User: The target is a bacterial PaaK-like adenylate-forming protein (phenylacetate-coenzyme A ligase): MDLDLDTALRILDVGPDARVDPDELVRAAMRWHFGPETGTPFWLRRAATLGFDPVADVRTWADLRLFPNVTDELRDVAVADLIPLGFGPHPDVVSVIESGGTTGAPKRIPLLRPFADLFSHREAGVLTAAGLGPGTHWLAMLPAGPHGAFEQVKRAASAHSRGSLVFGIDLDPRWVKKLAGAGQGVDAYVDHLLDQAAFVLLQQPVSAMRITPPVLARLTERDDLLEAVQQKIRYLVWGGASMDPEARHYYRTELLPDAVLSCRYGTTMALGAGGAERPGLDDDAPCALDPSVSPYVTLSVVDAQTGEPVPYGERGRLVVHHVSKSFLLPNNAERDTATRLEPLPGHVGDAIADVAPLAEFGGVAVVEGVY

The starting design is a 74-residue minibinder: MDEEFAREMLEVLDKKGKTMEEFIKEFMKFYKKNKEKFKDKEFLESFLKFLEKEPSWSSKELARFIKRLLKKNS

Modelled complex:
Amino acid sequence: MDLDLDTALRILDVGPDARVDPDELVRAAMRWHFGPETGTPFWLRRAATLGFDPVADVRTWADLRLFPNVTDELRDVAVADLIPLGFGPHPDVVSVIESGGTTGAPKRIPLLRPFADLFSHREAGVLTAAGLGPGTHWLAMLPAGPHGAFEQVKRAASAHSRGSLVFGIDLDPRWVKKLAGAGQGVDAYVDHLLDQAAFVLLQQPVSAMRITPPVLARLTERDDLLEAVQQKIRYLVWGGASMDPEARHYYRTELLPDAVLSCRYGTTMALGAGGAERPGLDDDAPCALDPSVSPYVTLSVVDAQTGEPVPYGERGRLVVHHVSKSFLLPNNAERDTATRLEPLPGHVGDAIADVAPLAEFGGVAVVEGVY
Amino acid sequence: MDEEFAREMLEVLDKKGKTMEEFIKEFMKFYKKNKEKFKDKEFLESFLKFLEKEPSWSSKELARFIKRLLKKNS
């Protein structure tokens, strides 16, 4: 009621390089997602059971913590009900992205064009700032299915430089979990991935790559592949698992000194966004990540029991907020932990370091050697 | 060449390093603590000859590192 729709839309529709006040964004998003004619059907229904009025009571970024964590409820929600009515009868859906699915139905969420374009634009800027030129070609060793990570690499590469090729080596996280649960050869699966990667690294003009730390470690055991990476790769993005600080130092200083090593954290439930490695870190510094799509996707590090922020420098459970015209999922508690860091000036929420899976979380073991 | 240093390093690496990540972690502790030895070309050449006589996975990986370091400094 306090913010009219035209003002909300001016805030929500700003260009990808515009600075947006986080509190204005939150108020505009509440007006949009909870408006009777514009709102997201899931949120319009859920409003009756929140115990607060999103439009009246969620006024600042900090107020996002009033929301319950509804992430698991999305298993039972039709994807169309996660699309704001304000996009009309033919919303521009780029894809449907999935998370989970090993112990129950996967959560499915829509990637709409406005956010897909914003995210790709921001990543293209990161690549340009890192010194990548036109004609950069990629080897991407990460899930190619409905999980969204590979699609984002393709969109970012295209946004950075038309004509960039992206060669994918599919890593199936559901199959990996099955292999680990059955006590079967995870090592043989990694060897299979590396055999596929060899055809790209040895034969194609790739100069950038996406890989997980365990797979990278195994790659270095193969002289031909390591030599190819040393000769060809100038930008290497790692993520999906933690990297030991000594291994990170070794890669930066001894094995891959001619490449920029950069970390990404992304979550399917924030449509692939999360954080990107802070530039200018010392070789021995923790992997510090800033929210790459702030203020639309932002981070909090909290005590798992109380939900309160941990002190800076302390570890806690990672919470991700997505607030955009396209999608609303605040207060999503991830299965990951991180060290809480002070944000860069002008950012909201937390920066983070050393993202790692929550060990012994609910009795479910982490699958080492792949992720 | 200080054979006791070489044997101590390999003993730790062989006991703890079942994965490449674990090998890197443990080796880097020795490397950082002994950086001045790893700048000495005569030491590196002697160490490489010692490592090439050892058949373990750890000695092979360490030999590869020493070869890279010699190439980098030449």
């Amino acid at each position: 009621m306090d913010l009219d729709l035209d003002t909300a839309l001016r805030i929500l529709d700003v260009g990808p390089d515009a600075r947006v006040d986080p509190d204005e964004l939150v108020r505009a998003a509440m007006r949009w997602h909870f408006g009777p004619e514009t709102g997201t059907p899931f949120w319009l229904r859920r409003a009756a059971t929140l115990g607060f009025d999103p439009v009246a009571d969620v006024r600042t970024w900090a107020d996002l913590r009033l929301f319950p964590n509804v992430t698991d409820e999305l298993r039972d929600v039709a994807v169309a009900d996660l699309i704001p009515l304000g996009f009309g009868p033919h919303p521009d859906v780029v894809s449907v992205i999935e998370s989970g699915g090993t112990t129950g139905a996967p959560k499915r969420i829509p990637l709409l064009r406005p956010f897909a374009d914003l995210f790709s634009h921001r990543e293209a800027g990161v690549l340009t700032a890192a010194g990548l030129g036109p004609g950069t070609h990629w080897l991407a060793m990460l899930p190619a299915g409905p999980h969204g990570a590979f699609e984002q690499v393709k969109r970012a590469a295209s946004a950075h430089s038309r004509g960039s090729l992206v060669f994918g080596i599919d890593l199936d996280p559901r199959w990996v979990k099955k292999l680990a649960g059955a006590g079967q050869g995870v090592d043989a699966y990694v060897d299979h991935l590396l055999d596929q990667a060899a055809f790209v690294l040895l034969q194609q003009p790739v100069s950038a790559m996406r890989i997980t730390p365990p797979v990278l470690a195994r790659l270095t055991e193969r002289d031909d592949l390591l030599e190819a990476v040393q000769q060809k790769i100038r930008y290497l993005v790692w993520g999906g698992a933690s990297m030991d600080p000594e291994a990170r130092h070794y890669y930066r200083t001894e094995l891959l000194p001619d490449a920029v090593l950069s970390c990404r954290y992304g979550t399917t439930m924030a449509l692939g966004a999360g954080g990107a490695e802070r530039p200018g870190l010392d070789d021995d510094a923790p992997c510090a990540l800033d929210p790459s799509v702030s203020p639309y996707v932002t981070l909090s590090v909290v005590d798992a029991q109380t939900g309160e922020p941990v002190p800076y420098g302390e570890r806690g459970r990672l919470v991700v907020h997505h607030v955009s015209k396209s999608f609303l999922l605040p207060n999503n508690a991830e299965r990951d932990t991180a060290t809480r860091l002070e944000p860069l000036p002008g950012h909201v929420g937390d920066a983070i370091a050393d993202v790692a899976p929550l060990a012994e979380f609910g009795g479910v073991a982490v699958v080492e050697g792949v992720y | 060449m200080d054979e006791e240093f070489a044997r101590e390093m390999l003993e730790v690496l062989d006991k703890k390093g079942k994965t490449m990540e674990e090998f890197i972690k443990e080796f880097m502790k020795f490397y950082k603590k002994n950086k001045e030895k790893f700048k000495d070309k005569e030491f590196l050449e002697s160490f490489l000859k010692f490592l090439e006589k050892e058949p373990s996975w750890s000695s092979k990986e360490l030999a590869r590192f020493i070869k890279r370091l010699l190439k980098k400094n030449s």

Where do they meet?

Reply: At a mostly helical site around target Y250. The binder's second helix lays M20, I24 and M28 against it, while its fifth contributes F65 and the basic residues R64, R68 and K72. Positions up to 74 here belong to the binder, and those above 200 to the target. All structures and outcomes are computed predictions, not laboratory measurements.

User: Could I24V weaken the interaction with the target?

Reply: Yes, it is predicted to weaken it greatly. I24, in the second helix, nestles against target A247, Y250 and Y251. Valine is one carbon smaller and may underfill that space, though the variant cannot be placed reliably on the target.

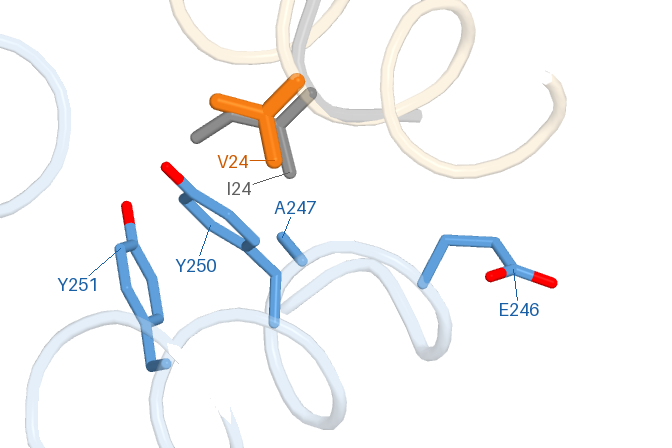
I24V, with the old side chain gray, the new one orange, and target A247, Y250 and Y251 blue. Throughout, dashed lines are the polar contacts of just the one model drawn; the discussion ignores those that don't recur across predictions.

User: True or false: the I24Y variant is predicted to bind less tightly than the starting design.

Reply: True, by a wide margin, and no dependable binding mode emerges. Tyrosine probably crowds the space beside target Y250 and Y251. With both smaller and larger residues losing, a close fit seems necessary. The start remains the working design.

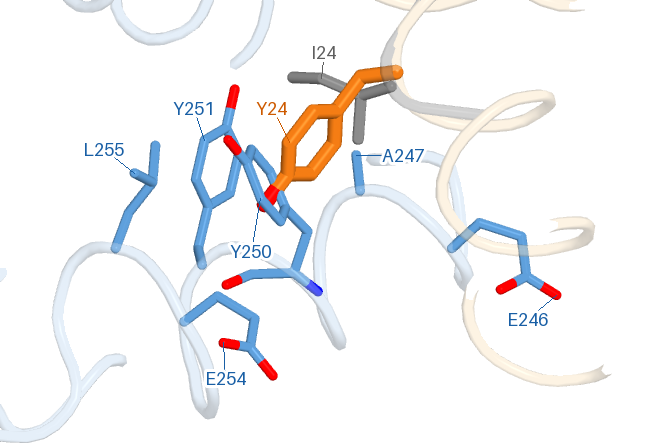
I24Y laid onto the earlier design's pose, with target A247, Y250, Y251 and L255.

User: Is the L69M variant predicted to bind more strongly?

Reply: Yes, its modelled binding is stronger, and it becomes the working design. L69, in the fifth helix, only grazes target E254, and methionine makes no lasting target contact. Binder K32 also loses its salt bridge to D284, so the contacts do not explain the gain.

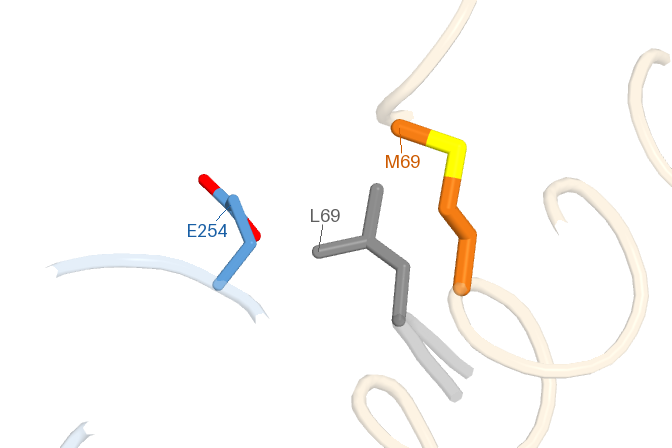
L69M beside target E254.

User: Is the effect of M20F/M28I/Y31F/R68E on affinity positive, negative, or null?

Reply: Strongly negative in the prediction, with no trustworthy placement. Y31F removes the hydroxyl that hydrogen-bonds to target E254, and R68E reverses the charge of a residue that bonds to Y250 and the T220 backbone. Two interface methionines change shape as well, so the blame cannot be assigned.

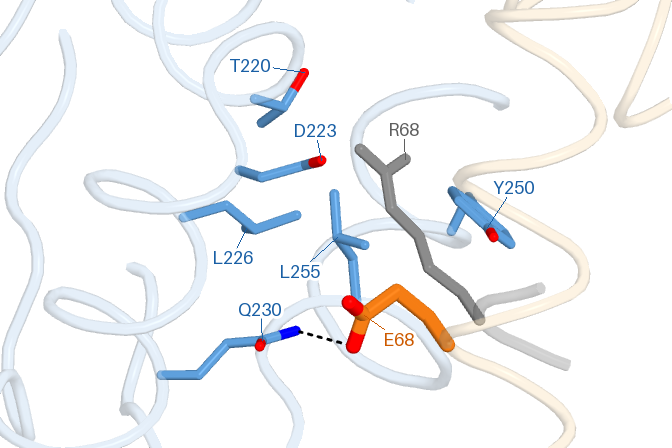
R68E with target T220, D223, L226 and Y250.

User: Could M20V/E21T/I24L/R64Y weaken the interaction?

Reply: Yes, severe weakening is expected, and the bound arrangement becomes uncertain. In the working design, M20 rests on target A217 and E221, E21 touches P214, and R64 pairs with D223. Reshaping the sensitive I24 is a plausible cause, but it is not isolated here.

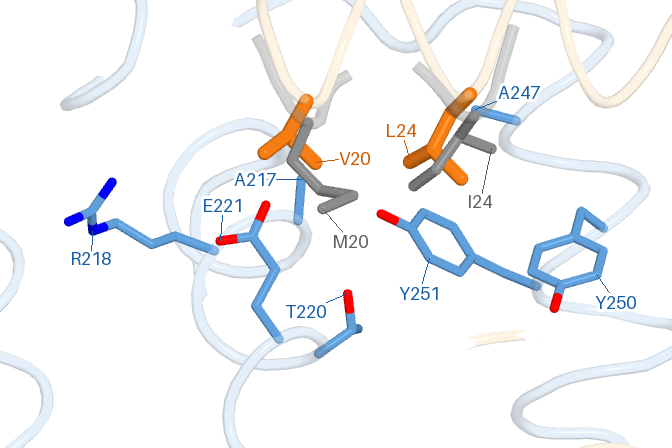
I24L and M20V with target A217, E221, Y250 and Y251.

User: True or false: M28S/K32Y is predicted to bind less tightly than the working design.

Reply: False; computed binding is tighter, and both second-helix substitutions carry forward. Serine keeps methionine's contacts with target E246 and Y250 but leaves H249. Tyrosine lies against H249, giving up lysine's salt bridge to E246. Elsewhere, binder K29 reaches E246, Y31 meets Y250, and R68 pairs with D223. A smaller residue at 28 may let the helix settle, though neither substitution is tested alone.

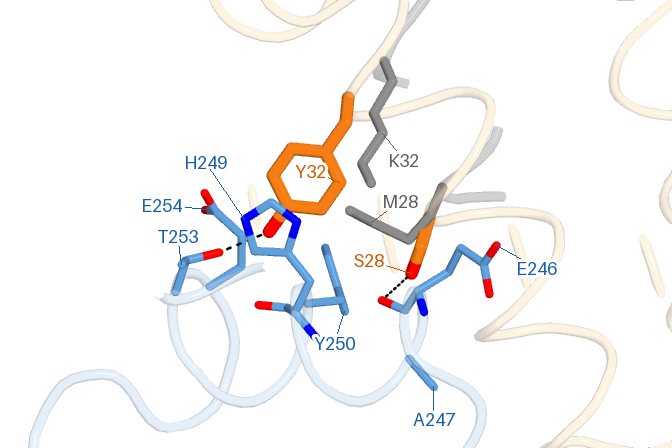
M28S/K32Y with target E246, H249 and Y250.

User: Is K25H predicted to bind more strongly?

Reply: No, it appears comparable, so K25 stays. Histidine trades this second-helix lysine's salt bridge with target D244 for a hydrogen bond to the same residue, suggesting that either polar contact serves.

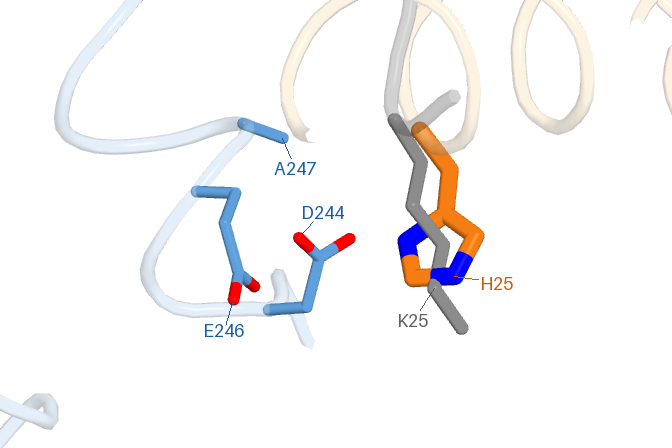
K25H with target D244, E246 and A247.

User: Is the effect of F65H on affinity positive, negative, or null?

Reply: Positive, as modelled, and H65 joins the working design. Like phenylalanine, histidine leans on target Y250 from the fifth helix, but it adds a hydrogen bond. A ring that does both probably suits tyrosine's aromatic face and hydroxyl. Binder M20 gains contact with R218 and M69 with Y250, while E21 and I24 lose touch with A217.

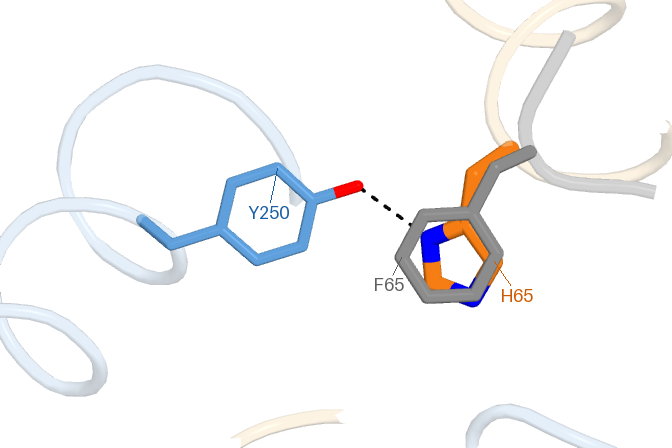
F65H beside target Y250.

User: Could K25R/Y32I/R64H/R68F weaken the interaction?

Reply: Yes, predicted binding is weaker, and the variant is dropped. The salt bridges from binder 25 to D244 and from 64 and 68 to D223 disappear, as does a hydrogen bond that Y32 by now makes to D284. H64 hydrogen-bonds to D223, and F68 shifts to Q230, E254 and L255, but the new contacts apparently fail to compensate.

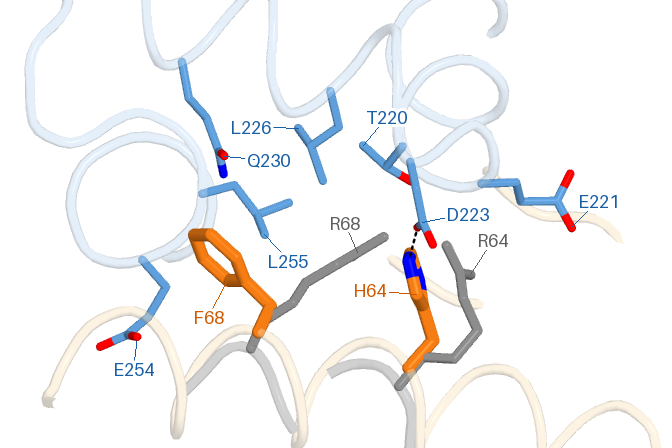
R64H and R68F with target E221, D223, Q230, E254 and L255.

User: True or false: H65D is expected to bind less tightly than the working design.

Reply: True, and the predicted loss is large. Aspartate retains a hydrogen bond to target Y250 but loses the ring's packing, so that bond alone seems insufficient. Binder R68 also lets go of T220, D223 and L226, perhaps diverted by the nearby negative charge.

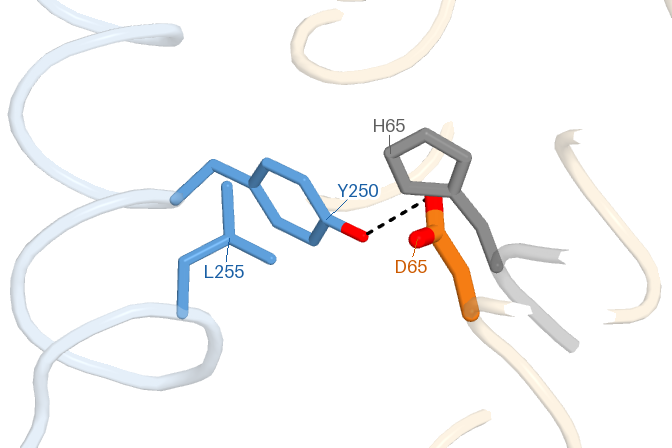
H65D with target Y250 and L255.

User: Is S59A predicted to bind more strongly?

Reply: No, it looks much the same and is not kept. Neither residue at this fifth-helix position engages the target consistently.

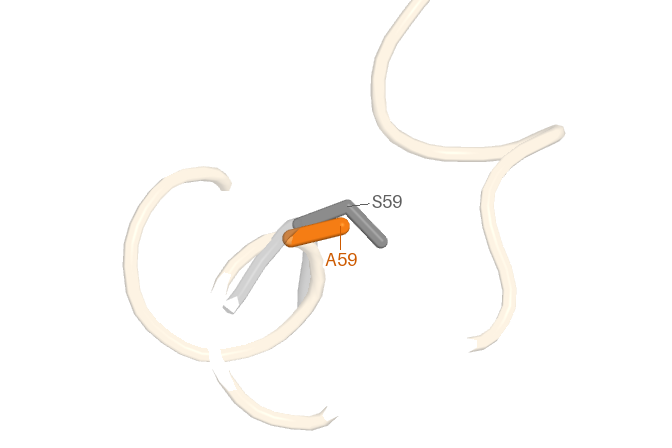
S59A, with no target residue close enough to be drawn.

User: Is the effect of F5L/E21N on affinity positive, negative, or null?

Reply: Essentially null by prediction, leaving the working design unchanged. Position 5, in the first helix, makes no sustained target contact, and asparagine at 21 touches target P214 as glutamate does.

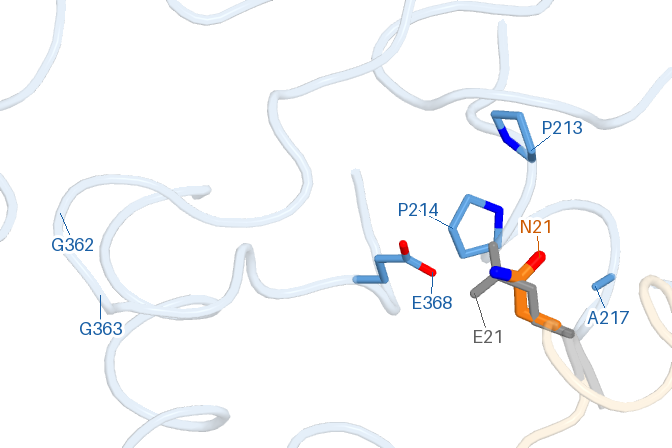
E21N with target P213, P214, A217 and E368.

User: Could K25Q/F27Y/H65Y/K72M weaken the interaction?

Reply: Yes, a steep drop is predicted, with no reliable complex. K25Q and K72M remove the charges that pair with target D244 and E254, while F27Y and H65Y enlarge two rings touching Y250. Lost salt bridges, crowding or both could be responsible.

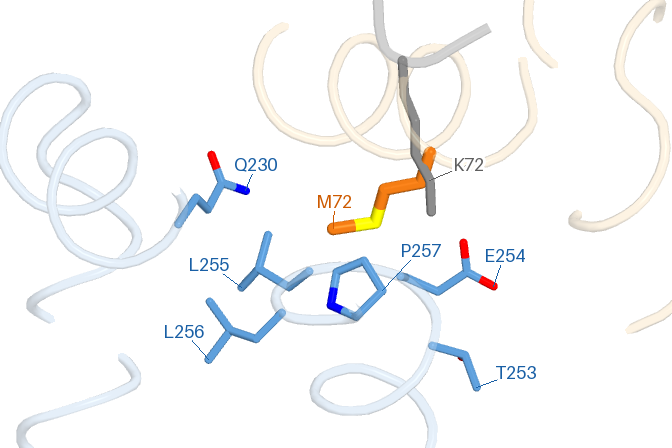
K72M with target T253, E254 and L255.

User: True or false: T19N/E21N/F47L/E61V is predicted to bind less tightly than the working design.

Reply: False; modelled binding is tighter, and all four are kept. N19, in a loop, makes a hydrogen bond to target E368 that threonine lacks. N21 still meets P214, and positions 47 and 61 have no stable target partner before or after. Binder I24 regains A217, while R64 loses its bonds to the T220 and E221 backbone. The new bond may help, but no variant isolates it.

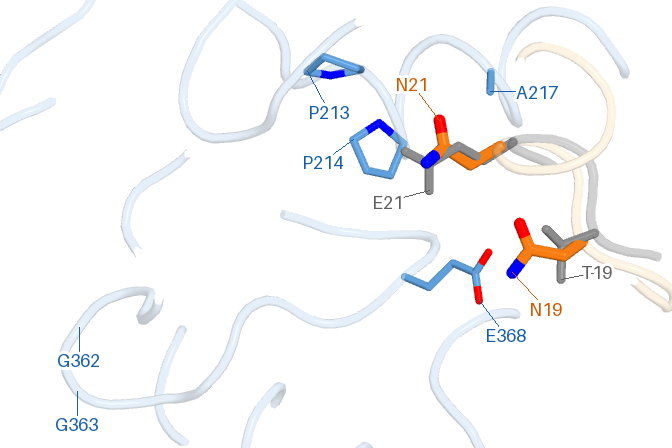
E21N and T19N with target P214, A217 and E368.

User: Is R64I predicted to bind more strongly?

Reply: No, it appears comparable, so R64 stays. By now this fifth-helix arginine only brushes target E221 and D223, which may be why an isoleucine with no persistent contact costs little.

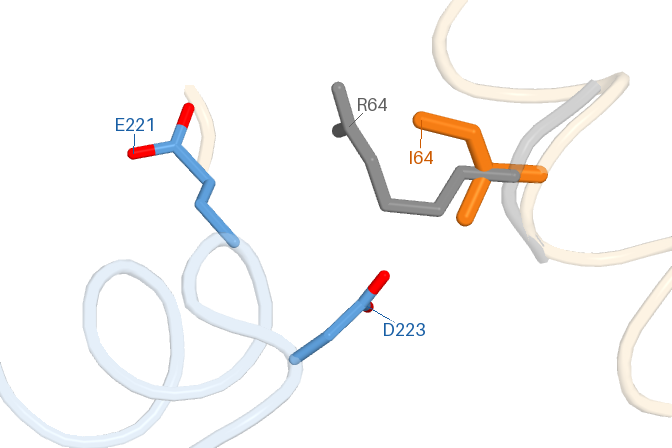
R64I with target E221 and D223.

User: Which design is best overall?

Reply: The one carrying T19N/E21N/M28S/K32Y/F47L/E61V/F65H/L69M, predicted to bind far more strongly than the start: MDEEFAREMLEVLDKKGKNMNEFIKEFSKFYYKNKEKFKDKEFLESLLKFLEKEPSWSSKVLARHIKRMLKKNS

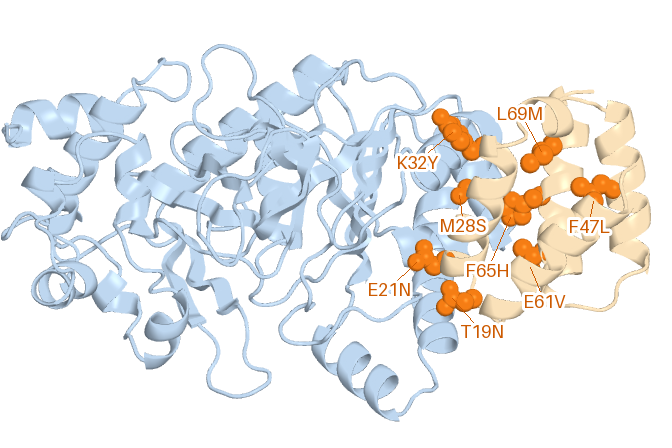
The final complex, with the target pale blue, the binder pale orange, and side chains that differ from the start as orange spheres.

User: What does this target want from a binder?

Reply: The predictions favor surrounding target Y250 with a snug isoleucine at 24, a hydrogen-bonding histidine ring at 65, and F27, S28, Y31 and M69. They prefer small S28 together with aromatic Y32, which reaches H249 and D284. Nearby, M20 covers A217, R218 and E221.

Around that center, they favor basic and polar residues facing the target's acids: R68 at D223, K72 and Y31 at E254, lysine or histidine at 25 beside D244, and possibly N19 at E368. Much of this evidence comes from combined substitutions. Positions 5, 21, 59 and, in the final design, 64 appear tolerant.

The predictions argue against shrinking or enlarging I24, against aspartate at 65 and, less directly, against stripping the positive charge from 68 or 72.